Sequence edits in a minibinder for ferredoxin:thioredoxin reductase

The target is ferredoxin:thioredoxin reductase: MDAQELYEQLKKIQEARGYRFNADMSLTMPLMRSLLANRERYGYMACPCRLASGTFDSDRDIICPCEYRDADLDEFGSCFCGLYVTDEWNKNPELRTTVPERRPPEKLLAALGKK

The starting binder is: QKFKSYEEMIEFLKKMKEEVEKSGDPKKEFKLKILDFLIENAEFAKENGLSLQKQNRIVEIIEKYLKQ

Predicted structure:
Amino acid sequence: MDAQELYEQLKKIQEARGYRFNADMSLTMPLMRSLLANRERYGYMACPCRLASGTFDSDRDIICPCEYRDADLDEFGSCFCGLYVTDEWNKNPELRTTVPERRPPEKLLAALGKK
Amino acid sequence: QKFKSYEEMIEFLKKMKEEVEKSGDPKKEFKLKILDFLIENAEFAKENGLSLQKQNRIVEIIEKYLKQ
């Protein structure tokens, strides 16, 4: 499966559920490739914009679509990676702000302490 | 901000690894494992064109953690 095939599959599923992808393909396609690479490395599509520990139990909250997506969409119009955005965000460059990390750093540090 | 390129970031991490390798730090083996992991992640992020800003944040958090 390549990045375009993954994008088309996710688009069909996620747009039916009311989500939208970032229209900037120079961002969205590298994220798709990175999700596929993470699936190959770990067996699941860990968020490419975060450091995955490589264990399913520790990474559960950052498997895409991540636990933080809906809160970030509600607050900022974009998820942390910028993969999922609102229609308003796609149409209005002035609404585009940096999305801060919602994941507690303690989750990453606890996972690293187990290595 | 912290690093202006992936090359700068990877060079920094490799130098930090060399310093830990030479040290008598009782946590040497743990720190080397984490630094290897960070280097692999930075190379992955560079290869895949991921945001340098977000990767800088990861390195900042972990560097602070390792210096405790």
């Amino acid at each position: 499966m390549d990045a375009q095939e993954l994008y088309e599959q996710l688009k069909k599923i996620q747009e039916a559920r009311g989500y939208r992808f970032n229209a900037d393909m120079s961002l969205t396609m590298p994220l798709m490739r990175s999700l596929l690479a993470n699936r190959e490395r770990y067996g699941y599509m860990a968020c490419p914009c975060r450091l995955a520990s490589g264990t399913f139990d520790s990474d559960r909250d950052i498997i895409c679509p991540c636990e933080y997506r809906d809160a970030d969409l509600d607050e900022f119009g974009s998820c942390f990676c910028g993969l999922y955005v609102t229609d308003e965000w796609n149409k209005n460059p002035e609404l585009r702000t940096t999305v801060p990390e919602r994941r507690p750093p303690e989750k990453l540090l606890a996972a690293l302490g187990k290595k | 901000q912290k690093f202006k390129s992936y090359e700068e970031m990877i060079e920094f991490l490799k130098k930090m690894k060399e310093e830990v390798e030479k040290s008598g730090d009782p946590k040497k083996e743990f720190k080397l494992k984490i630094l290897d992991f960070l280097i692999e992640n930075a190379e992955f992020a560079k290869e895949n064109g991921l945001s340098l800003q977000k990767q800088n944040r990861i390195v900042e958090i972990i560097e602070k953690y390792l210096k405790q």

Every structure and binding outcome described here is a computational prediction rather than a measurement.

The first mutant carries p.Lys54Arg in binder helix 3, and its predicted binding is about on par with that of the starting design. Lysine lies against target Cys49 and Phe80 and hydrogen-bonds to the Phe80 backbone. In a shifted pose, arginine meets target Leu31 and Cys49 and bonds to the Cys81 backbone, apparently an even trade. The starting sequence remains the working design.

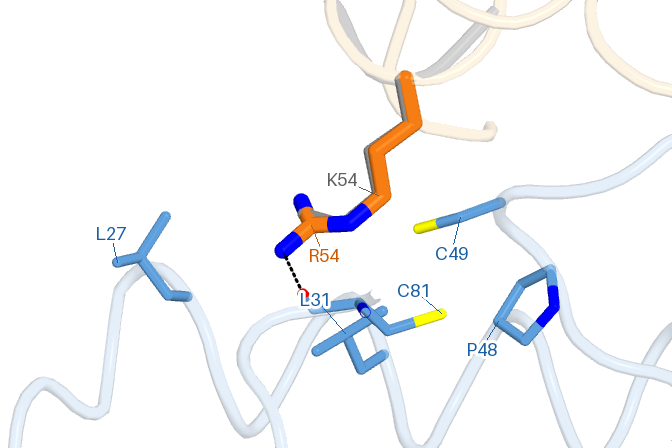
The p.Lys54Arg site, with the old side chain in gray, the new one in orange, and target residues including Leu31, Cys49 and Cys81 in blue. The close-ups each come from a single predicted structure, whose polar contacts are dashed; only those that persist from model to model count as bonds in the text.

Binding-wise, the helix 2 mutant p.Phe30Leu is predicted to be improved. Phenylalanine rests on target Leu112 and Gly113, whereas leucine only grazes target Leu109. The pose shifts: binder Ile34 reaches target Leu109, binder Leu38 reaches target Leu51, and binder Asn41 hydrogen-bonds to target Arg41, though some other packing is lost. The smaller side chain may let the helix settle more favorably. The edit enters the working design.

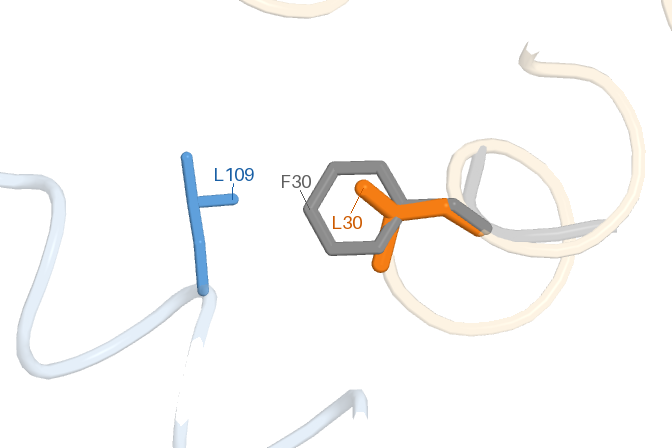
The p.Phe30Leu edit beside target Leu109.

For predicted binding, p.Phe44Glu in helix 2 with p.Ile58Leu and p.Ile62Phe in helix 3 is highly detrimental. Binder position 44 trades packing against target Ala37 and Arg41 for a salt bridge to that arginine. The new leucine keeps target Arg50 and Leu51 but loses Cys49, and the new phenylalanine adds target Pro105. Altered nonpolar fit may outweigh the charge pairing, but no edit is isolated, and none is kept.

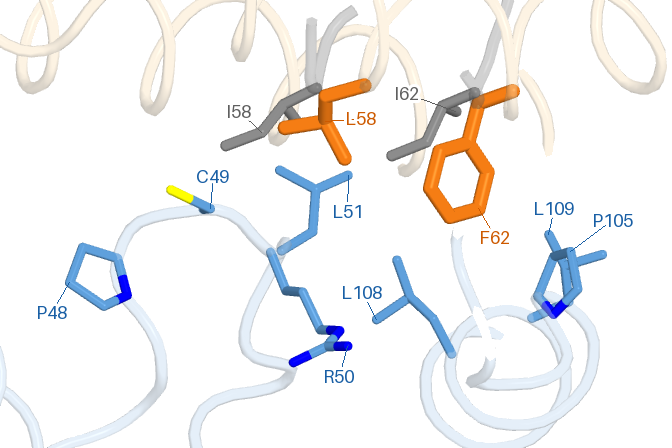
The p.Ile58Leu and p.Ile62Phe edits among target Cys49, Arg50, Leu51, Pro105 and Leu108.

As a variant of the working design, the helix 3 mutant with p.Gln55Arg and p.Ile62Leu is modelled as a far weaker binder. Where glutamine only brushes target Pro48, arginine hydrogen-bonds to the backbone of target Pro48 and Arg50. Binder position 62 leaves target Leu51 and Leu108 for Leu109, and helix 2 loses contacts with target Arg41, Leu112 and Lys115. The new bonds seem not to compensate, and both edits are dropped.

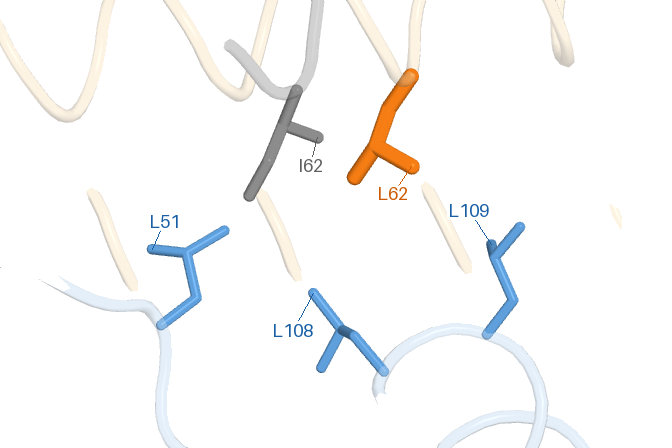
The p.Ile62Leu edit with target Leu51, Leu108 and Leu109.

When introduced together, p.Ile34Leu in helix 2 and p.Arg57Asn in helix 3 greatly impair computed binding. Leucine retains target Leu112 but gives up Leu109. Arginine lies along target Phe80 and hydrogen-bonds to the Val99 backbone, while asparagine scarcely reaches Phe80, probably because it is too short. Either loss could matter, and neither edit is retained.

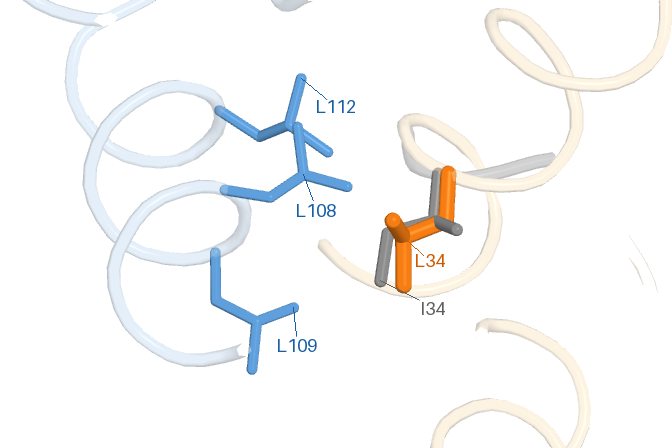
The p.Ile34Leu edit near target Leu108, Leu109 and Leu112.

The next mutant combines p.Phe44Met with p.Ile58Thr, and its predicted binding is far weaker than that of the working design. Methionine only skims target Ala37 and Asn38, where the ring packed against Ala37 and Arg41. The smaller, more polar threonine makes faint contact with the target's Cys49 to Leu51 loop. Thinner packing at both sites is a plausible cause, and the pair is discarded.

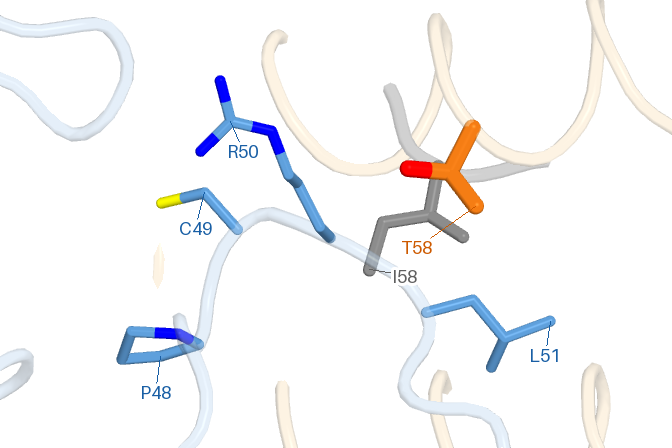
The p.Ile58Thr edit beside target Pro48, Cys49, Arg50 and Leu51.

In modelled binding, the p.Arg57Gln mutant is impaired. Glutamine preserves both the packing with target Phe80 and the bond to the Val99 backbone, so its own contacts do not explain the result. Elsewhere, binder Phe44 and Leu50 gain packing, while hydrogen bonds to target Arg41 and Cys81 disappear. The working design is unchanged.

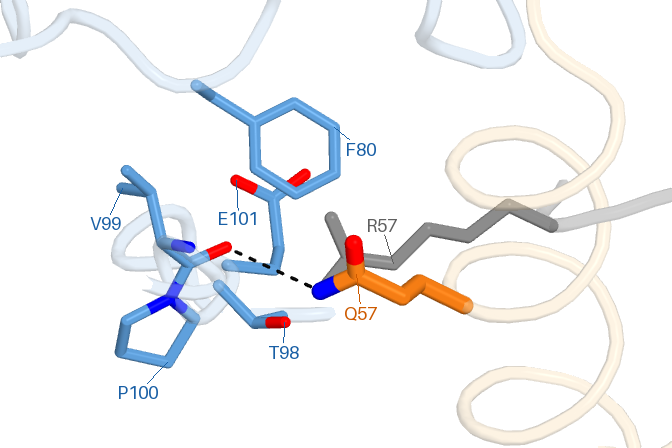
The p.Arg57Gln edit with target Phe80 and Thr98 through Glu101.

For binding to the target, p.Phe37Leu in helix 2 with p.Ser51Gln in the following loop is predicted to be beneficial. Leucine gives up target Ser53 and Lys115, keeps Leu112 and adds Leu51, placing an aliphatic side chain among nonpolar partners. Glutamine reaches target Pro30, where serine had no lasting contact, and binder Lys33 gains a bond to the backbone of target Leu112. The contributions cannot be separated, and both edits join the working design.

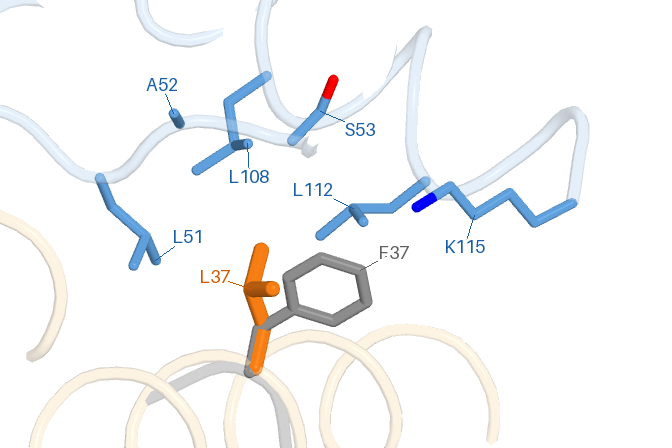
The p.Phe37Leu edit among target Leu51, Ser53, Leu112 and Lys115.

The mutant with p.Asn41Pro in helix 2 and p.Arg57Val is expected to be a much weaker binder than the working design. The original side chains hydrogen-bond to target Arg41 and Val99, respectively, but the mutant cannot be placed reliably, so its contacts are unknown. Proline may distort the helix, and neither new side chain can form those bonds. Both edits are set aside.

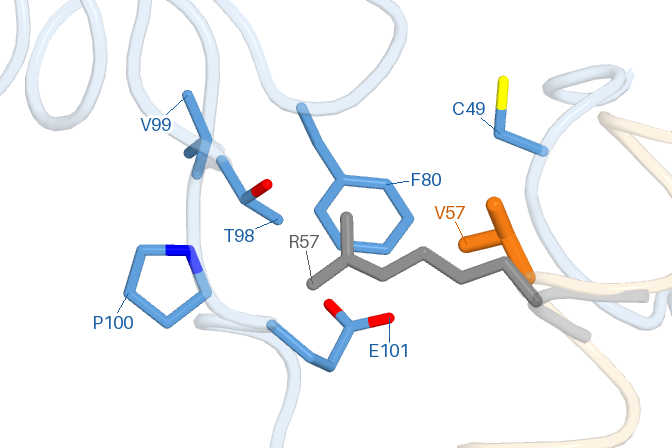
The p.Arg57Val edit laid onto the working design's pose, near target Phe80, Val99 and Glu101.

Introducing p.Leu30Lys, p.Gln51Ser and p.Arg57Gln impairs predicted binding. In a shifted pose, lysine leaves target Leu109 and Leu112 for Gly113, and serine loses target Pro30. Binder Gln57 adds packing with target Pro100 and a bond to the Glu101 backbone. A charged residue may suit the target's leucine patch poorly, although its effect is not isolated. None of the edits is carried forward.

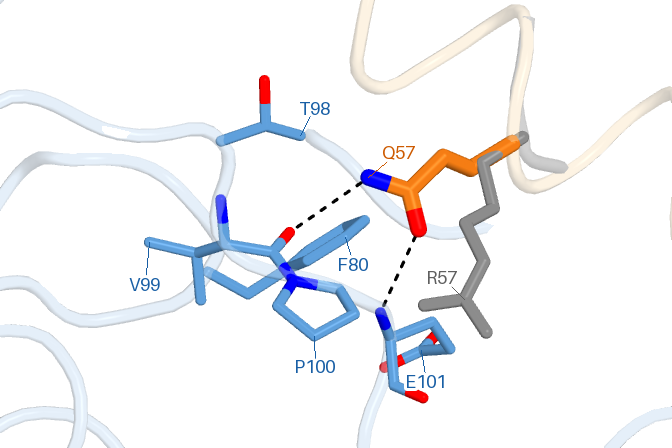
The p.Arg57Gln edit near target Phe80, Val99, Pro100 and Glu101.

Another mutant carries p.Leu30Ile, p.Arg57Leu and, in helix 3, p.Tyr65Leu, and its computed binding is weaker than that of the working design. Isoleucine keeps target Leu112 but loses Leu109, which binder Leu65 picks up alongside target Pro105. Binder Leu57 still meets target Phe80, but its side chain cannot hydrogen-bond to target Val99, which may contribute to the decline. The set is dropped.

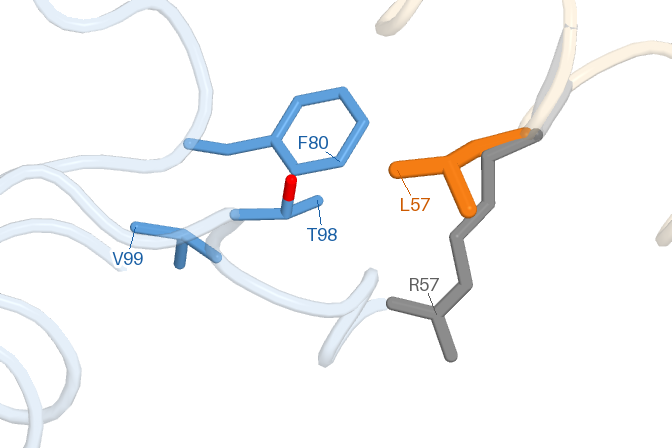
The p.Arg57Leu edit beside target Phe80, Thr98 and Val99.

Binding-wise, the helix 2 mutant p.Asn48Met is predicted to be impaired. Asparagine has no stable partner, whereas methionine lies against target Arg33 and Ser34. However, binder Asn41 and Lys54 lose their bonds to target Arg41 and Cys81, and binder Gln51 leaves target Pro30. In this background the added packing seems not to repay those losses, and the working design stands.

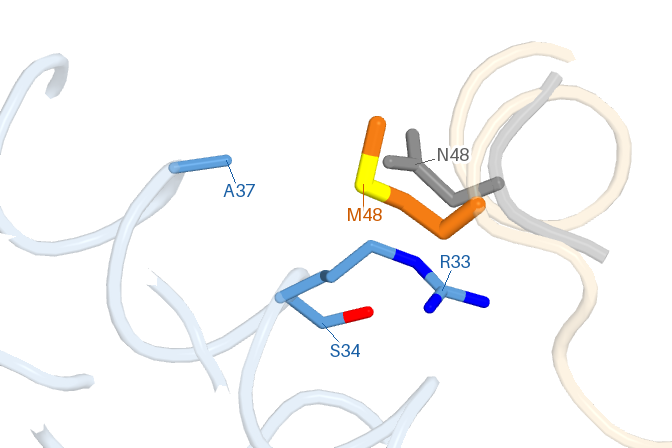
The p.Asn48Met edit with target Arg33, Ser34 and Ala37.

For modelled binding, p.Asn41His is detrimental. Histidine stays against target Leu51 but hydrogen-bonds to the target's Pro48 backbone instead of Arg41, which now pairs with binder Glu40. Binder Ile34 loses target Leu112, and the bond to target Cys81 disappears. The cost may lie in these surrounding adjustments, and the mutant is not adopted.

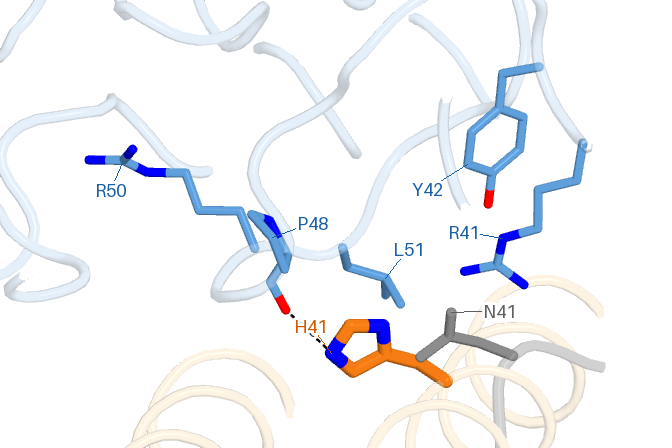
The p.Asn41His edit among target Arg41, Pro48 and Leu51.

As a variant of the working design, p.Phe44Leu with p.Asn48Trp is a weaker predicted binder. Leucine keeps the ring's partners, target Ala37 and Arg41, and tryptophan spreads over target Leu36, Ala37 and Glu40, with a backbone hydrogen bond to Arg33. Contacts with target Leu109 and Phe80 are lost elsewhere, suggesting that gains at this end disturb the rest of the interface. Neither edit is kept.

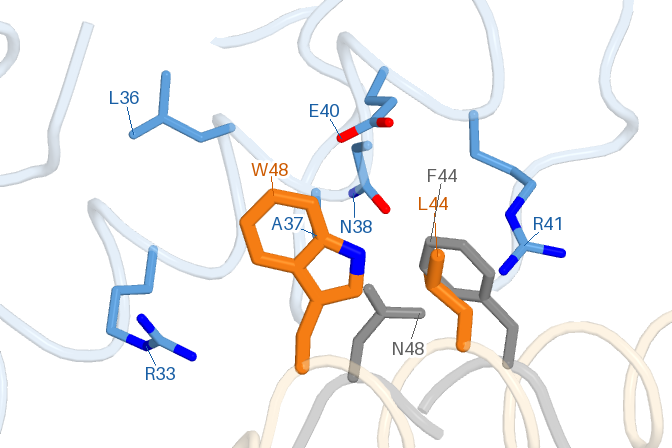
The p.Phe44Leu and p.Asn48Trp edits with target Arg33, Leu36, Ala37, Glu40 and Arg41.

When introduced into this binder, p.Lys33Gln in helix 2, p.Gln51Trp and p.Ile58Glu severely impair predicted binding. Glutamine loses lysine's bonds to the backbone of target Leu112 and Lys115, and tryptophan trades target Pro30 for Asp24, Ser26 and Leu27. Glutamate bonds to the backbone of target Leu51 but sits close to target Glu101. Charge repulsion is one likely contributor, and all three edits are discarded.

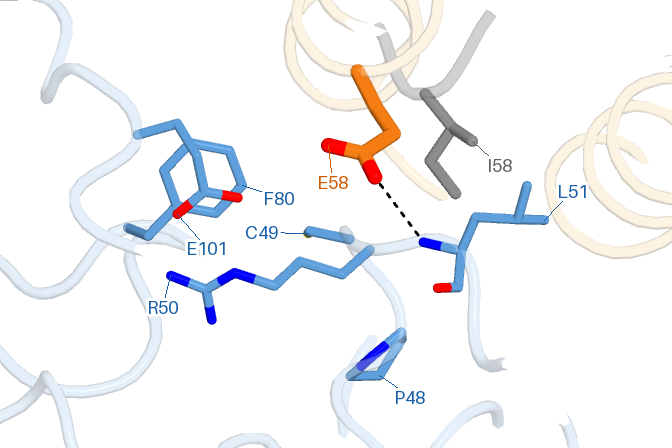
The p.Ile58Glu edit near target Arg50, Leu51, Phe80 and Glu101.

The p.Ile58Lys mutant is assessed next, and its computed binding is weaker than that of the working design. Lysine hydrogen-bonds to the backbone of target Pro48 and Arg50 but loses isoleucine's packing with target Leu51, and the bond to target Arg41 also goes. The site appears to favor nonpolar fit over added polar bonds, and isoleucine stays.

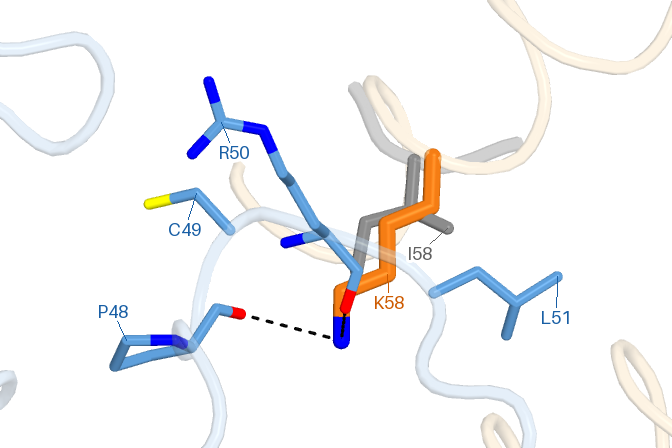
The p.Ile58Lys edit beside target Pro48, Cys49, Arg50 and Leu51.

In predicted binding, the mutant combining p.Asn41His, p.Asn48Met and p.Arg57Gln is improved. Histidine bonds to the target's Pro48 backbone in place of Arg41, and methionine gains target Ser34. Glutamine leaves target Phe80 for Pro100 and bonds to the backbone of both Val99 and Glu101. Each edit was unfavorable alone, although p.Arg57Gln was tested in an earlier background, so they may support a shared arrangement. Similar contacts appear in the weaker mutants and do not fully explain the reversal. All three edits enter the working design.

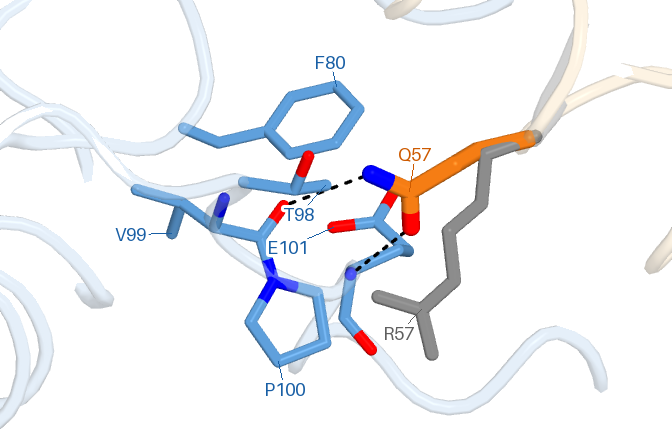
The p.Arg57Gln edit among target Phe80, Val99, Pro100 and Glu101.

For computed binding, p.Tyr65Phe is essentially neutral. Both rings rest against target Pro105 and Leu109, and only tyrosine hydrogen-bonds to target Glu106. The ring's packing therefore seems to matter more than the hydroxyl. The working design keeps tyrosine.

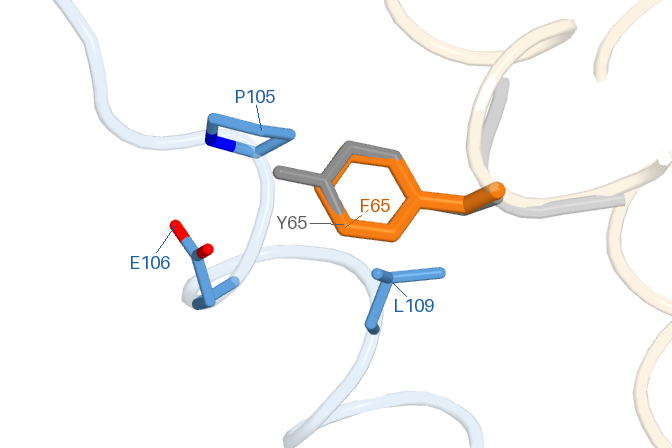
The p.Tyr65Phe edit with target Pro105, Glu106 and Leu109.

The best design overall carries p.Phe30Leu, p.Phe37Leu, p.Asn41His, p.Asn48Met, p.Ser51Gln and p.Arg57Gln. It is predicted to bind far better than the starting design, with a confidently modelled interface.

Its sequence is: QKFKSYEEMIEFLKKMKEEVEKSGDPKKELKLKILDLLIEHAEFAKEMGLQLQKQNQIVEIIEKYLKQ

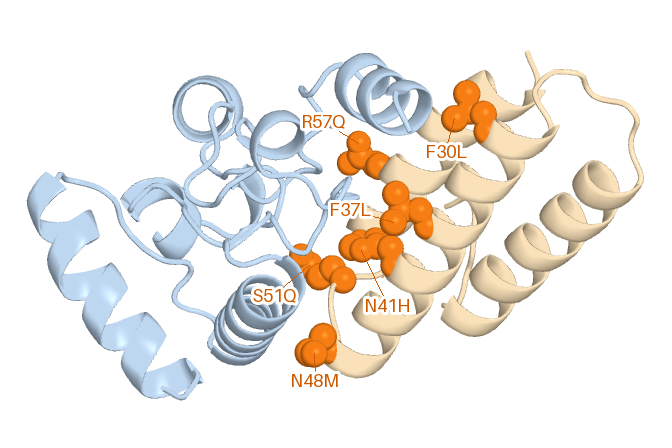
The final complex, with the target in pale blue, the binder in pale orange and side chains that differ from the start as orange spheres.

The predictions favor a binder that covers target Leu51, Leu108, Leu109 and Leu112 with medium-sized aliphatic side chains, here binder Leu30, Ile34, Leu37, Leu38 and Ile58. Aromatic rings appear to suit the flanks, with binder Phe44 against target Ser34, Ala37 and Arg41, and tyrosine or phenylalanine at binder position 65 against target Pro105 and Leu109. The binder's loop residues Leu50 and Gln51 extend the packing toward target Leu27, Pro30 and Leu31. Hydrogen-bond donors with enough reach engage the target backbone from binder positions 33, 41, 54 and 57, and binder His41, Met48 and Gln57 are favored as a set rather than singly.

The predictions disfavor charge at binder position 58. With less certainty, because the edits came in groups, they also argue against replacing binder Phe44 or Ile62, and against lysine at 30, proline at 41, and short or nonpolar side chains at 57. An added contact is not enough by itself, since the modelled benefit depends on how the rest of the interface settles around it.